# Fitting an antibody to a charged, helical site on a GNAT family protein

How does an antibody grip a surface where acids, bases and hydrocarbon lie side by side? This site on a GNAT family protein from Paenisporosarcina mixes all three across its helices and loops. Covering a charged or polar group costs it contact with water, so a binder must offer something in return, in a shape that fits.

Target sequence: MSEDSSRVDLIICLQENDQPIGDIAMLDIDHKNRNSAVRVSIFNREFWGKGYGTEAMSLLLEFGFEILNLHRIGLNVYSYNTRGKKSYEKLGFKQEGIVRDEIFYNGQYYDSILMGVLKDEFNQN

Starting antibody Fv: VH: QVQLQQSGAEVKKPGESLKISCEASGYSFRKLAIGWVRQMPGKGLEWMGIIYFASSTIRYSPPFQGQVTITADRSITTAYLEWSSLKASDTAMYYCARDYDPYEADYLGPWGQGTLVTVSS VL: DIQMTQSPDSLAVSLGERATINCESSQTILDSQLEKNALAWYQQKPGQPPKLLISWASTRVSGVPDRFSGSGSGTSFTLTISSLQAEDVAVYYCQQYYSLLLTFGQGTRLEIK

Predicted starting complex, target first:
């Protein structure tokens, strides 16, 4: 029985005091097909809008592409999370599809936007 | 403090190639994004595009897509703007500017001193 | 594309008087999570690169004199200089950063009357 090698979970901490402010995960790591999914969550609203999630995601992408030699990394983002989607686009993620009305939030339904990035797109310097 | 240093003024002829540079000091490349802004003589500011050093993602404003090439060398935190074949209409001042916080907000600062490019026959 | 339109194109104001420069966006530019408008104001003096004055529509950058203020909501934004000084002669630009395709207004030239 293998260990859960399909998953990496990390805590995002402030550099100044090591305060945990969120988590980030690499999920469904498929070493044969060289792909995975990622997720980020910042726990408290006071830490939103400061780039912590995007910075953590950038480092996780480096790990996935450089250390795990993945070819593709994907995620989904809900359509109400425009800041998140913008951050992922800056990291090289491209929209690949929409799952309509996947989540009910704050009195209405929202789509889930599927995004992905390929290794060659991330390290193109 | 943190500065952007641009390459010097250029006088070129139509059809020649050109590559100008913008070196950022005092930044980790993981937090660095450099945008390019054109200002034609007597005209306003035009955002040309940006490169995010962490991901190597390049985004162009539509009028500049295919007209110029933005590249970077993360080892020396330097962005480049390149033309394969200059036109007289490329005569302008070219500024680089740091994207203030590529993780949060894309307003620009600090700015480089500008590189004047003159293209004349 | 989000178009940014400034008015007036040029403005002459007496020393010590109030100068008002308007900027209108073609759509709303509110970051709903931060509840702030993604708008910046820049000053460009002759022969100099632009200098950031205001971010998030109303947040003055450190070192910018108190006479500069920004306001607005929806699609309409204003830069105000409460008491014009001689060194304020410049071209002023608004810029939105709500979209990843950044855009500037066409500029407003401010002169001493």
């Amino acid at each position: 029985m293998s260990e859960d090698s399909s998953r990496v979970d990390l805590i995002i901490c402030l550099q100044e005091n090591d305060q945990p402010i969120g988590d980030i995960a690499m999920l469904d790591i498929d070493h044969k097909n060289r792909n995975s999914a990622v997720r980020v969550s910042i726990f408290n609203r006071e830490f939103w809008g400061k780039g912590y999630g995007t910075e953590a995601m950038s480092l996780l992408l480096e790990f996935g592409f450089e250390i795990l030699n993945l070819h593709r990394i994907g995620l989904n983002v809900y359509s109400y999370n425009t800041r998140g989607k913008k951050s992922y686009e800056k990291l090289g993620f491209k929209q690949e599809g929409i799952v309509r009305d996947e989540i009910f939030y704050n009195g209405q339904y929202y789509d889930s936007i599927l995004m992905g990035v390929l290794k060659d797109e991330f390290n193109q310097n | 403090q943190v500065q952007l240093q641009q390459s010097g003024a250029e006088v070129k002829k139509p059809g020649e190639s050109l590559k100008i540079s913008c070196e950022a000091s005092g930044y980790s490349f993981r937090k660095l994004a450099i945008g390019w802004v054109r200002q034609m003589p007597g005209k306003g500011l035009e955002w040309m595009g940006i490169i995010y050093f962490a991901s190597s993602t390049i985004r162009y404003s539509p009028p500049f897509q295919g007209q110029v090439t933005i590249t970077a060398d993360r080892s020396i935190t330097t962005a480049y703007l390149e033309w394969s074949s200059l036109k007289a209409s490329d005569t302008a001042m070219y500024y680089c500017a740091r994207d203030y916080d590529p993780y949060e907000a894309d307003y620009l600062g600090p700015w480089g001193q500008g590189t004047l490019v003159t293209v004349s026959s | 594309d989000i178009q940014m339109t400034q008015s007036p194109d040029s403005l002459a104001v007496s020393l010590g008087e109030r100068a008002t420069i308007n900027c209108e966006s073609s759509q709303t530019i509110l970051d709903s999570q931060l509840e702030k408008n993604a708008l910046a104001w820049y000053q460009q003096k002759p022969g100099q690169p632009p200098k950031l004055l205001i971010s998030w529509a109303s947040t003055r950058v450190s070192g910018v004199p108190d006479r500069f203020s920004g306001s607005g909501s929806g699609t309409s934004f204003t830069l105000t200089i409460s008491s014009l000084q001689a060194e304020d002669v410049a071209v002023y630009y608004c810029q939105q950063y709500y979209s990843l395709l950044l855009t500037f207004g066409q500029g407003t030239r401010l002169e001493i009357k």

Every structure and binding outcome here comes from computation, with nothing measured. Numbering runs sequentially along each chain. Antibody residues carry VH or VL, and unmarked residues are the target's.

At the start, VH Arg30 and VH Lys31 pair with Glu62 and Glu55, the CDR-H2 loop lies against Lys90, Leu91 and Phe122, and VL meets Arg83 and Lys86. Each trial makes its swaps on the incumbent, the best design so far.

## VH D101R + VL Y98R

What happens when arginine enters both CDR-H3 and CDR-L3? The variant is far less likely to bind, by the model, and yields no reliable pose. In the incumbent, VH Asp101 grazes Lys90, and the backbone of VL Tyr98 hydrogen-bonds to Lys86. Both arginines would arrive near lysines, so repulsion is a plausible cause.

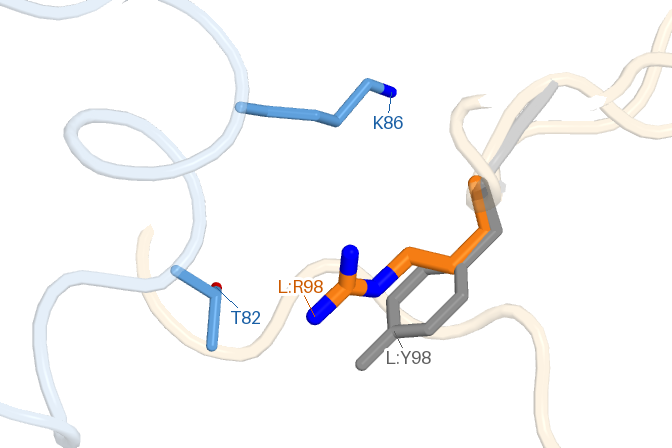
VL Y98R is overlaid on the earlier pose near Thr82 and Lys86, with the old side chain gray, the new one orange and target residues blue. Dashes in these pictures mark polar contacts in a single prediction; the text counts only contacts that most of the models share.

## VH S55D + VL L34I

How about an acid in CDR-H2 and a leucine isomer in CDR-L1? These swaps are expected to hurt badly, and the model cannot place the antibody with confidence. VH Ser55 hydrogen-bonds to the Lys90 backbone and nestles against Leu91 and Phe122, while VL Leu34 rests on Arg83. Burying a charge among nonpolar groups looks costlier than moving a methyl branch, though neither swap is tested alone.

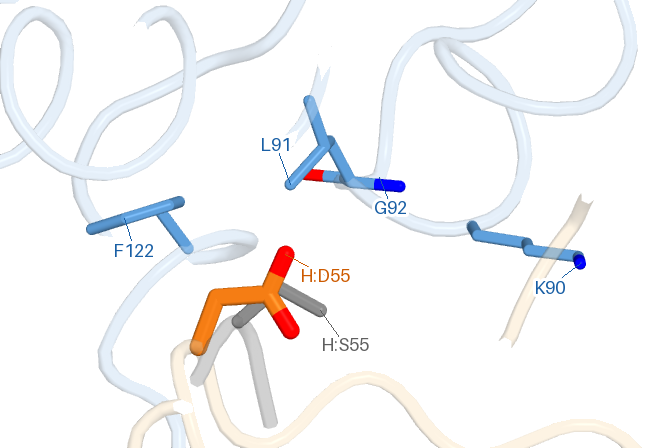
VH S55D is overlaid on the earlier pose among Lys90, Leu91, Gly92 and Phe122.

## VH K31R + VL Y98Q

Does it matter if CDR-H1 trades one base for another while CDR-L3 trades a ring for an amide? The result is a better predicted binder and becomes the incumbent. VH Arg31 keeps the lysine's salt bridge to Glu55, and VL Gln98 keeps the backbone hydrogen bond to Lys86, although VL Tyr97 loses its own. Arginine's broad charged tip may suit the carboxylate, but the contacts show no clear source of the gain.

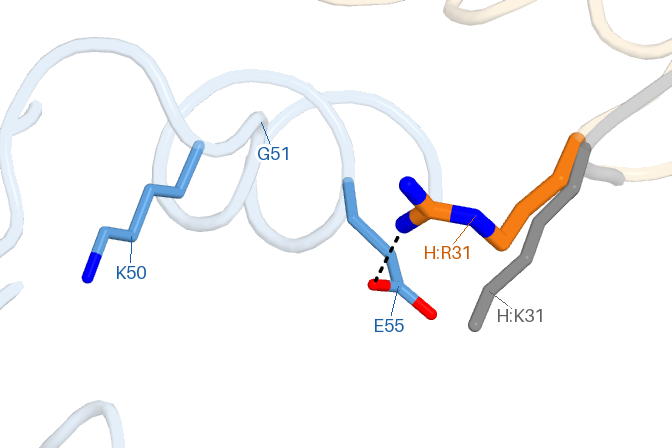
VH K31R is shown with Lys50, Gly51 and Glu55.

## VH S55L + VL D31S

What if leucine goes into CDR-H2 and serine into CDR-L1? Binding is expected to suffer greatly, and no trustworthy pose emerges. Leucine lacks the hydroxyl that VH Ser55 offers the Lys90 backbone. VL Asp31 packs against Arg83 and forms a salt bridge with it, which neutral serine cannot do. Either loss could matter.

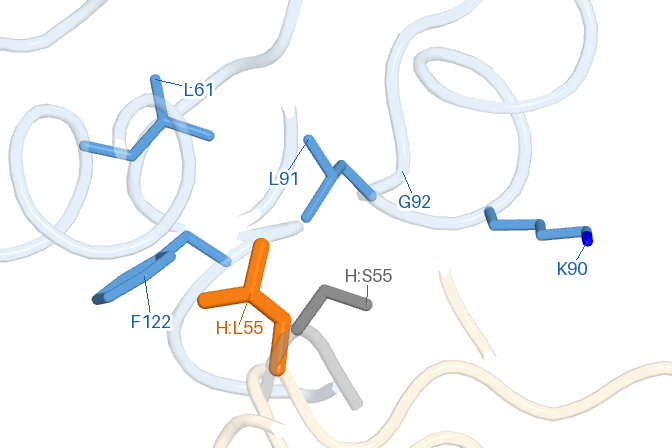
VH S55L is shown with Leu61, Lys90, Leu91, Gly92 and Phe122.

## VH S55V + VH Y103R

How does valine fare in CDR-H2, alongside arginine in CDR-H3? This is a much poorer predicted binder, with no dependable pose. Valine is small but branched, and cannot replace the serine's hydrogen bond to Lys90. VH Tyr103 lies across Gly51, Thr54 and Glu55, a surface that may suit a flat ring better than a flexible cation.

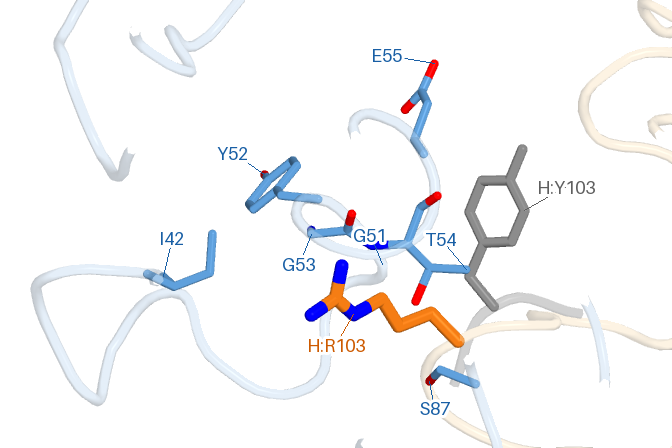
VH Y103R is overlaid on the earlier pose near Gly51, Tyr52, Thr54 and Glu55.

## VH A54L + VL L100W

What does extra nonpolar bulk do in CDR-H2 and CDR-L3? It is expected to hurt severely, leaving the pose unresolved. VH Ala54 only brushes Ser58 and Phe122, whereas VL Leu100 already fits against Lys86, Glu89 and Lys90. One or both larger side chains may simply lack room.

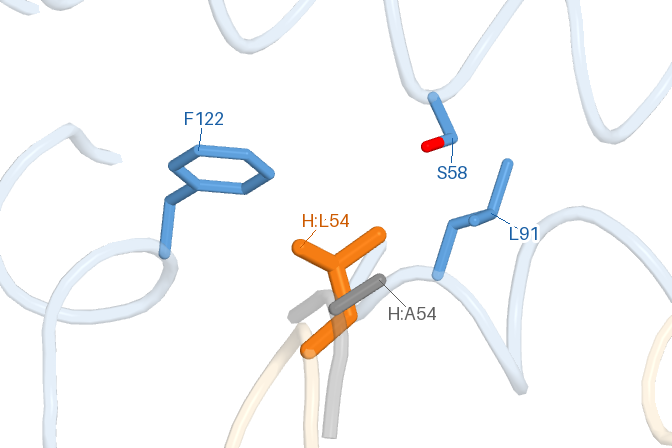
VH A54L is shown with Ser58, Leu91 and Phe122.

## VH S55F + VH Y103L

Suppose CDR-H2 gains a ring and CDR-H3 gives one up: what follows? By the model, binding becomes far less likely. VH Leu103 keeps the tyrosine's partners. VH Phe55 packs against Ser58, Leu61, Leu91 and Phe122, but the hydrogen bond to Lys90 goes, and VH Thr57 loses its hold on Gly92. The ring seems to gain its packing by displacing the loop.

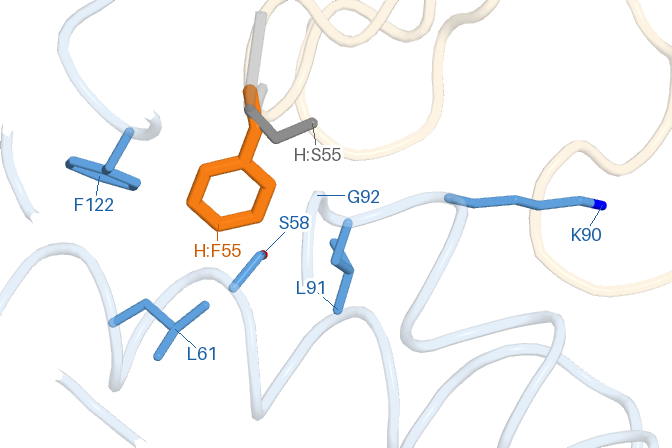
VH S55F is shown with Ser58, Leu61, Lys90, Leu91, Gly92 and Phe122.

## VH A54P + VL L34Y

What comes of proline in CDR-H2 and tyrosine in CDR-L1? The pair makes a poorer predicted binder. VH Pro54 touches the target only lightly, as alanine does, and VL Tyr34 takes over the leucine's contact with Arg83. CDR-H2 picks up contacts with Asn123, while VL Leu100 slips off Lys90. These mixed changes do not explain the decline.

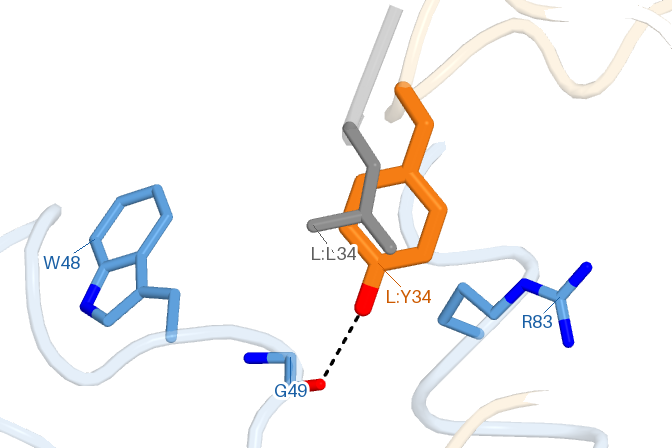
VL L34Y is shown with Trp48, Gly49 and Arg83.

## VH S56G + VH D101E

What if CDR-H2 sheds a side chain and an acid in CDR-H3 grows longer? This is expected to help, and the variant takes over as incumbent. VH Gly56 gives up the serine's packing on Gln124, and VH Glu101 just reaches Gly49, where the aspartate has no steady partner.

Nearby, VH Ser55 gains a backbone-to-backbone hydrogen bond with Asn123, perhaps because glycine frees the loop to bend. VH Tyr103 shifts from Gly51 and Glu55 toward Lys90 and Leu91, and VH Pro102 loses its backbone bond to Lys90. With both loops adjusting, neither swap can claim the credit.

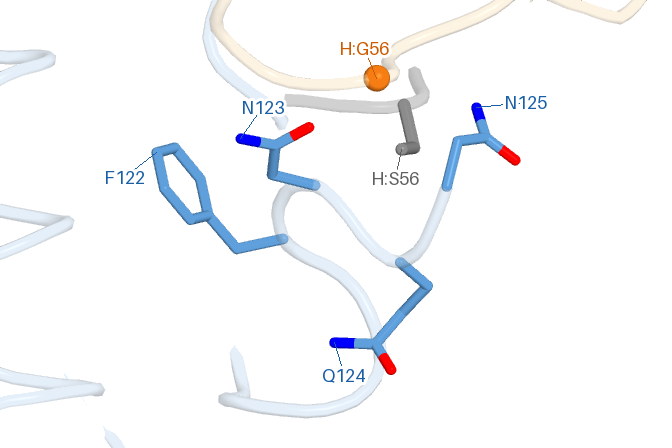
VH S56G is shown with Phe122, Asn123, Gln124 and Asn125.

## VH F53L + VH R59Y

How do leucine and tyrosine do on the flanks of CDR-H2? The model makes this variant less likely to bind. VH Leu53 loses the phenylalanine's faint touch on Asn123. VH Tyr59 packs on Glu89 and hydrogen-bonds to its backbone, where arginine only grazes it. The added contacts may not repay the loss of a positive charge near that acid, or of a ring that supports the loop.

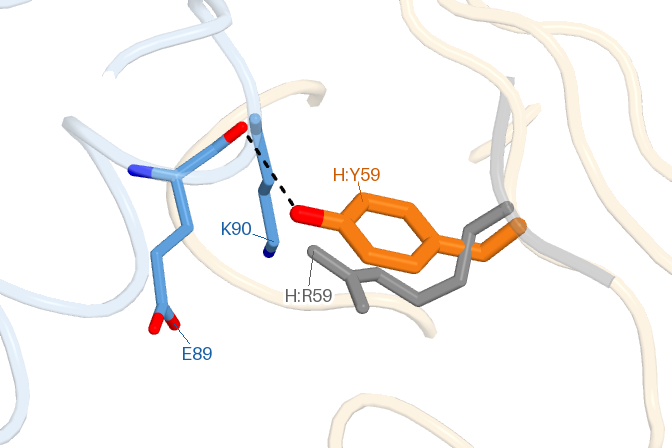
VH R59Y is shown with Glu89 and Lys90.

## VH P102D + VH D106E

What happens when CDR-H3 gains one acid and lengthens another? We get a better predicted binder, and a new incumbent. VH Asp102 skims Gly49, where proline has no lasting contact. VH Glu106 keeps the aspartate's salt bridge to Lys90 and also packs against it, plausibly thanks to its extra methylene.

Elsewhere, VH Arg30 gains packing on Glu55, and VL Asp31 hydrogen-bonds to Thr82. VH Tyr103 returns to Gly51, giving up its packing on Lys90 and Leu91, and VH Thr57 loses its bond to Lys90. The gain belongs to the swaps together.

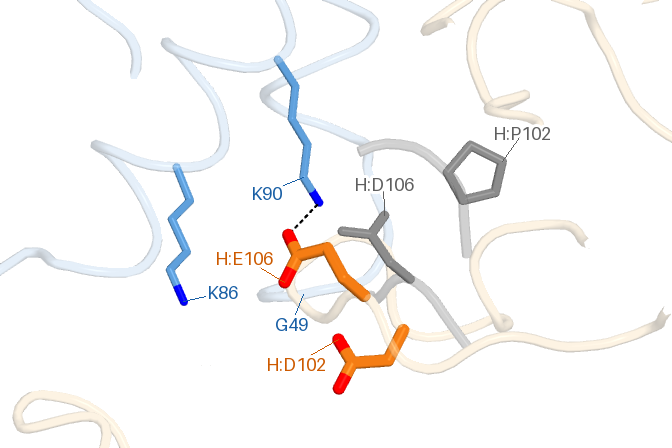
VH D106E and VH P102D are shown with Gly49, Lys86 and Lys90.

## VH S55Y + VH Y103V

How does the design respond to tyrosine in CDR-H2 and valine in CDR-H3? It becomes a far poorer predicted binder. VH Tyr55 packs widely but loses the serine's hydrogen bonds to Lys90 and Asn123. VH Val103 merely brushes Gly49, abandoning the ring's place on Gly51 and Thr54. Despite some new backbone contacts, the VH Arg30 salt bridge to Glu62 and the VH Thr57 bond to Gly92 disappear, suggesting that VH is pushed out of position.

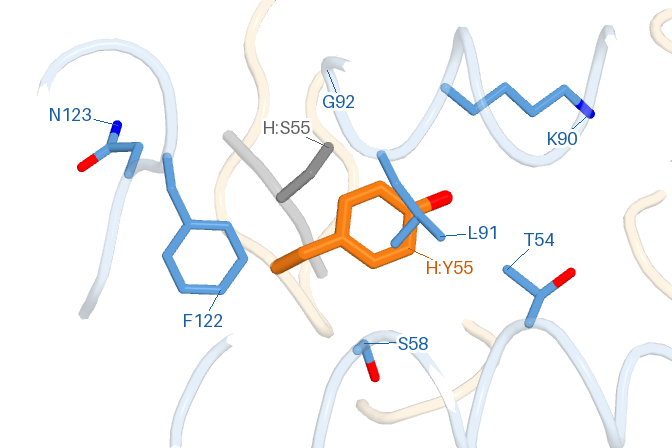
VH S55Y is shown with Thr54, Ser58, Lys90, Leu91, Phe122 and Asn123.

## VH Y52E + VH A54Q

What about an acid and an amide in CDR-H2? Together they are expected to hurt a great deal. VH Glu52 packs on Lys90 as the tyrosine does, without forming a salt bridge. VH Gln54 adds hydrogen bonds to Ser58 and Glu62, but framework residue VH Arg74 loses its salt bridge to Glu62, and VH Ser55 its bond to Asn123. The glutamine may crowd out more useful interactions.

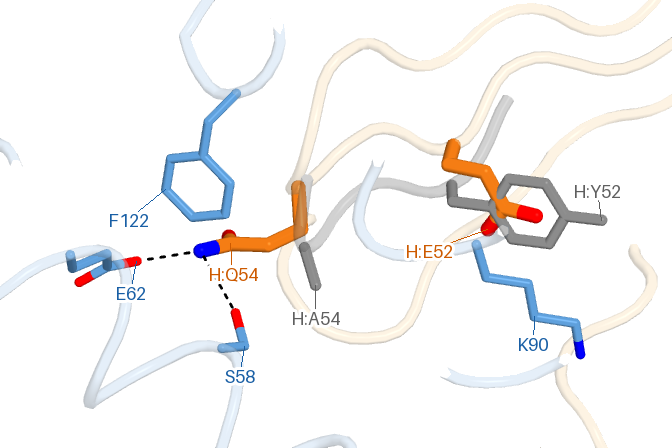
VH A54Q and VH Y52E are shown with Ser58, Glu62, Lys90 and Phe122.

## VH S55K + VL D31Y

What does lysine in CDR-H2 do when paired with tyrosine in CDR-L1? The variant is much less likely to bind, by the model. Of the serine's contacts, VH Lys55 retains only Phe122, and VH Thr57 lets go of Gly92. VL Tyr31 exchanges the aspartate's hydrogen bond to Thr82 for one to Lys86, and packs on Thr82 and Arg83. That packing may be poor compensation for an unseated CDR-H2 and an acid removed from a basic patch.

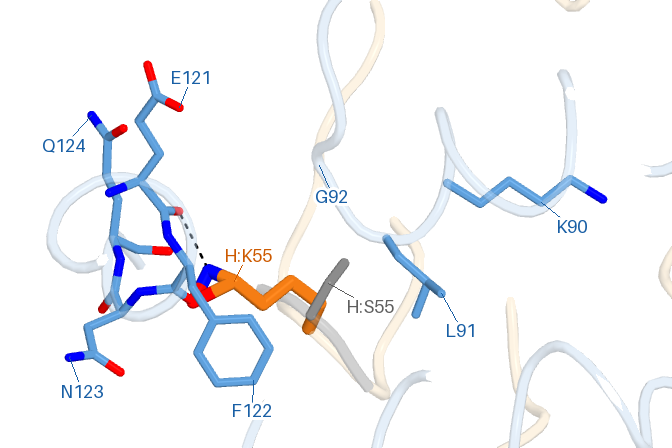
VH S55K is shown with Lys90, Leu91, Gly92, Glu121, Phe122 and Asn123.

## VH S55R + VL D31Y

And with arginine beside that same VL swap? This too is expected to hurt heavily. VL Tyr31 makes the same contacts. VH Arg55 packs on Leu91 and Phe122, hydrogen-bonds to Phe122 and Asn125, and forms a salt bridge with Glu62. Yet VH Arg74 loses Glu62, so the bridge apparently just changes hands, while the serine's hydrogen bonds and the link to Gly92 vanish.

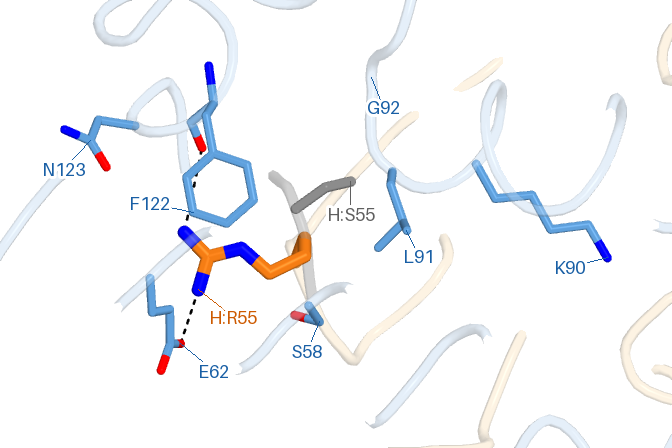
VH S55R is shown with Ser58, Glu62, Lys90, Leu91, Phe122 and Asn123.

## VH S55L + VL D31Y

How does uncharged leucine do in that pairing? It also gives a much poorer predicted binder. VH Leu55 packs on Ser58, Leu91 and Phe122 without the serine's hydrogen bonds, and VH Thr57 trades Gly92 for Lys90. VL Tyr31 again meets Thr82, Arg83 and Lys86. The shared VL swap could contribute in each case, but the Gly92 bond also breaks with phenylalanine or tyrosine at VH 55, which points to bulk there.

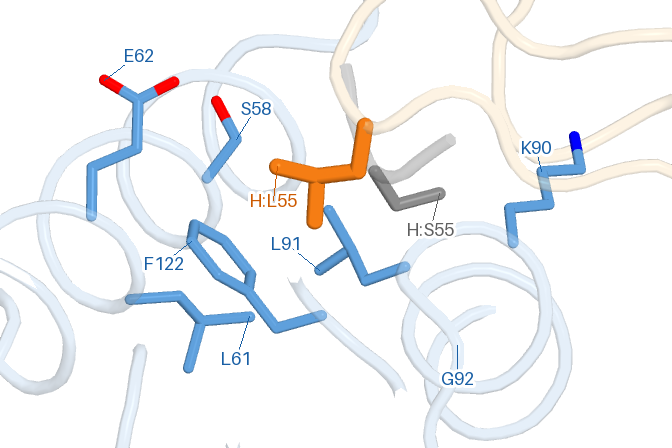
VH S55L is shown with Ser58, Leu61, Glu62, Lys90, Leu91 and Phe122.

## VH R31F + VH E104D

What if CDR-H1 exchanges its charge for a ring while an acid in CDR-H3 shortens? Binding is less likely, by the model. VH Phe31 forfeits the salt bridge to Glu55 and only skims Thr54, while VH Arg30 loses packing on Glu55 and Leu59. VH Asp104 stays on Gly49 but replaces packing on Arg83 with a backbone hydrogen bond. The lost charge pair is the likelier cause.

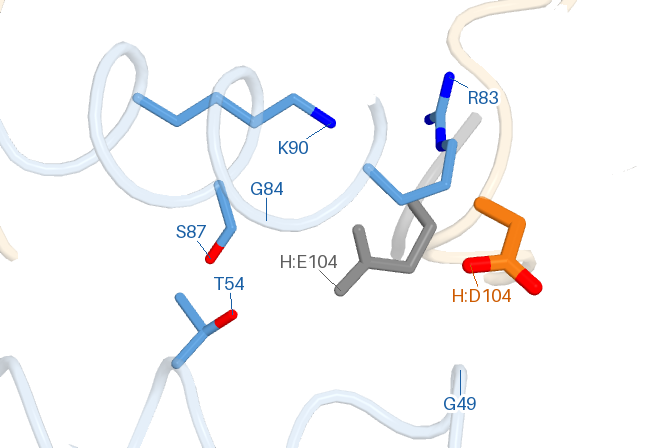
VH E104D is shown with Gly49, Thr54, Arg83, Gly84, Ser87 and Lys90.

## What this target wants

The best design carries VH K31R + S56G + D101E + P102D + D106E and VL Y98Q. It is a far better predicted binder than the start, with moderate confidence in its modelled interface.

Final sequence: VH: QVQLQQSGAEVKKPGESLKISCEASGYSFRRLAIGWVRQMPGKGLEWMGIIYFASGTIRYSPPFQGQVTITADRSITTAYLEWSSLKASDTAMYYCARDYEDYEAEYLGPWGQGTLVTVSS VL: DIQMTQSPDSLAVSLGERATINCESSQTILDSQLEKNALAWYQQKPGQPPKLLISWASTRVSGVPDRFSGSGSGTSFTLTISSLQAEDVAVYYCQQYQSLLLTFGQGTRLEIK

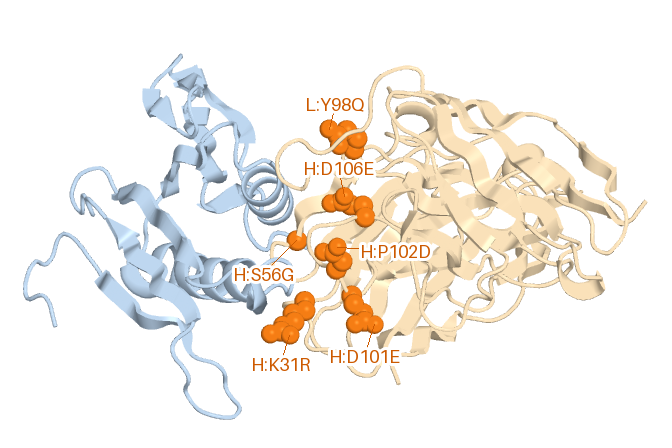
The final complex shows the target in pale blue, the binder in pale orange and the side chains changed from the start as orange spheres.

The predictions favor matching charges patch by patch. Arginines at VH 30, 31 and 74 meet Glu55 and Glu62, while VH Asp99 and VH Glu106 pair with Lys90, which VH Tyr52 also packs against. Around Thr82, Arg83 and Lys86, they favor polar contacts from VL Asp31, VL Gln33 and the CDR-L3 backbone, with VL Leu100 supplying modest packing.

In CDR-H2 they favor small residues: alanine at VH 54, serine at 55, glycine at 56 and threonine at 57, holding the target's backbone at Lys90, Gly92 and Asn123. Every variant replacing VH Ser55 is a far poorer predicted binder, though each carries a second swap. VH Tyr103 covers Gly51 and Thr54, but its replacements always accompany a change at VH 55, so the case for its ring is weaker.

The predictions argue against bulk at VH 54 and 55, new positive charge near Lys86 and Lys90, and added contacts that displace existing hydrogen bonds or salt bridges.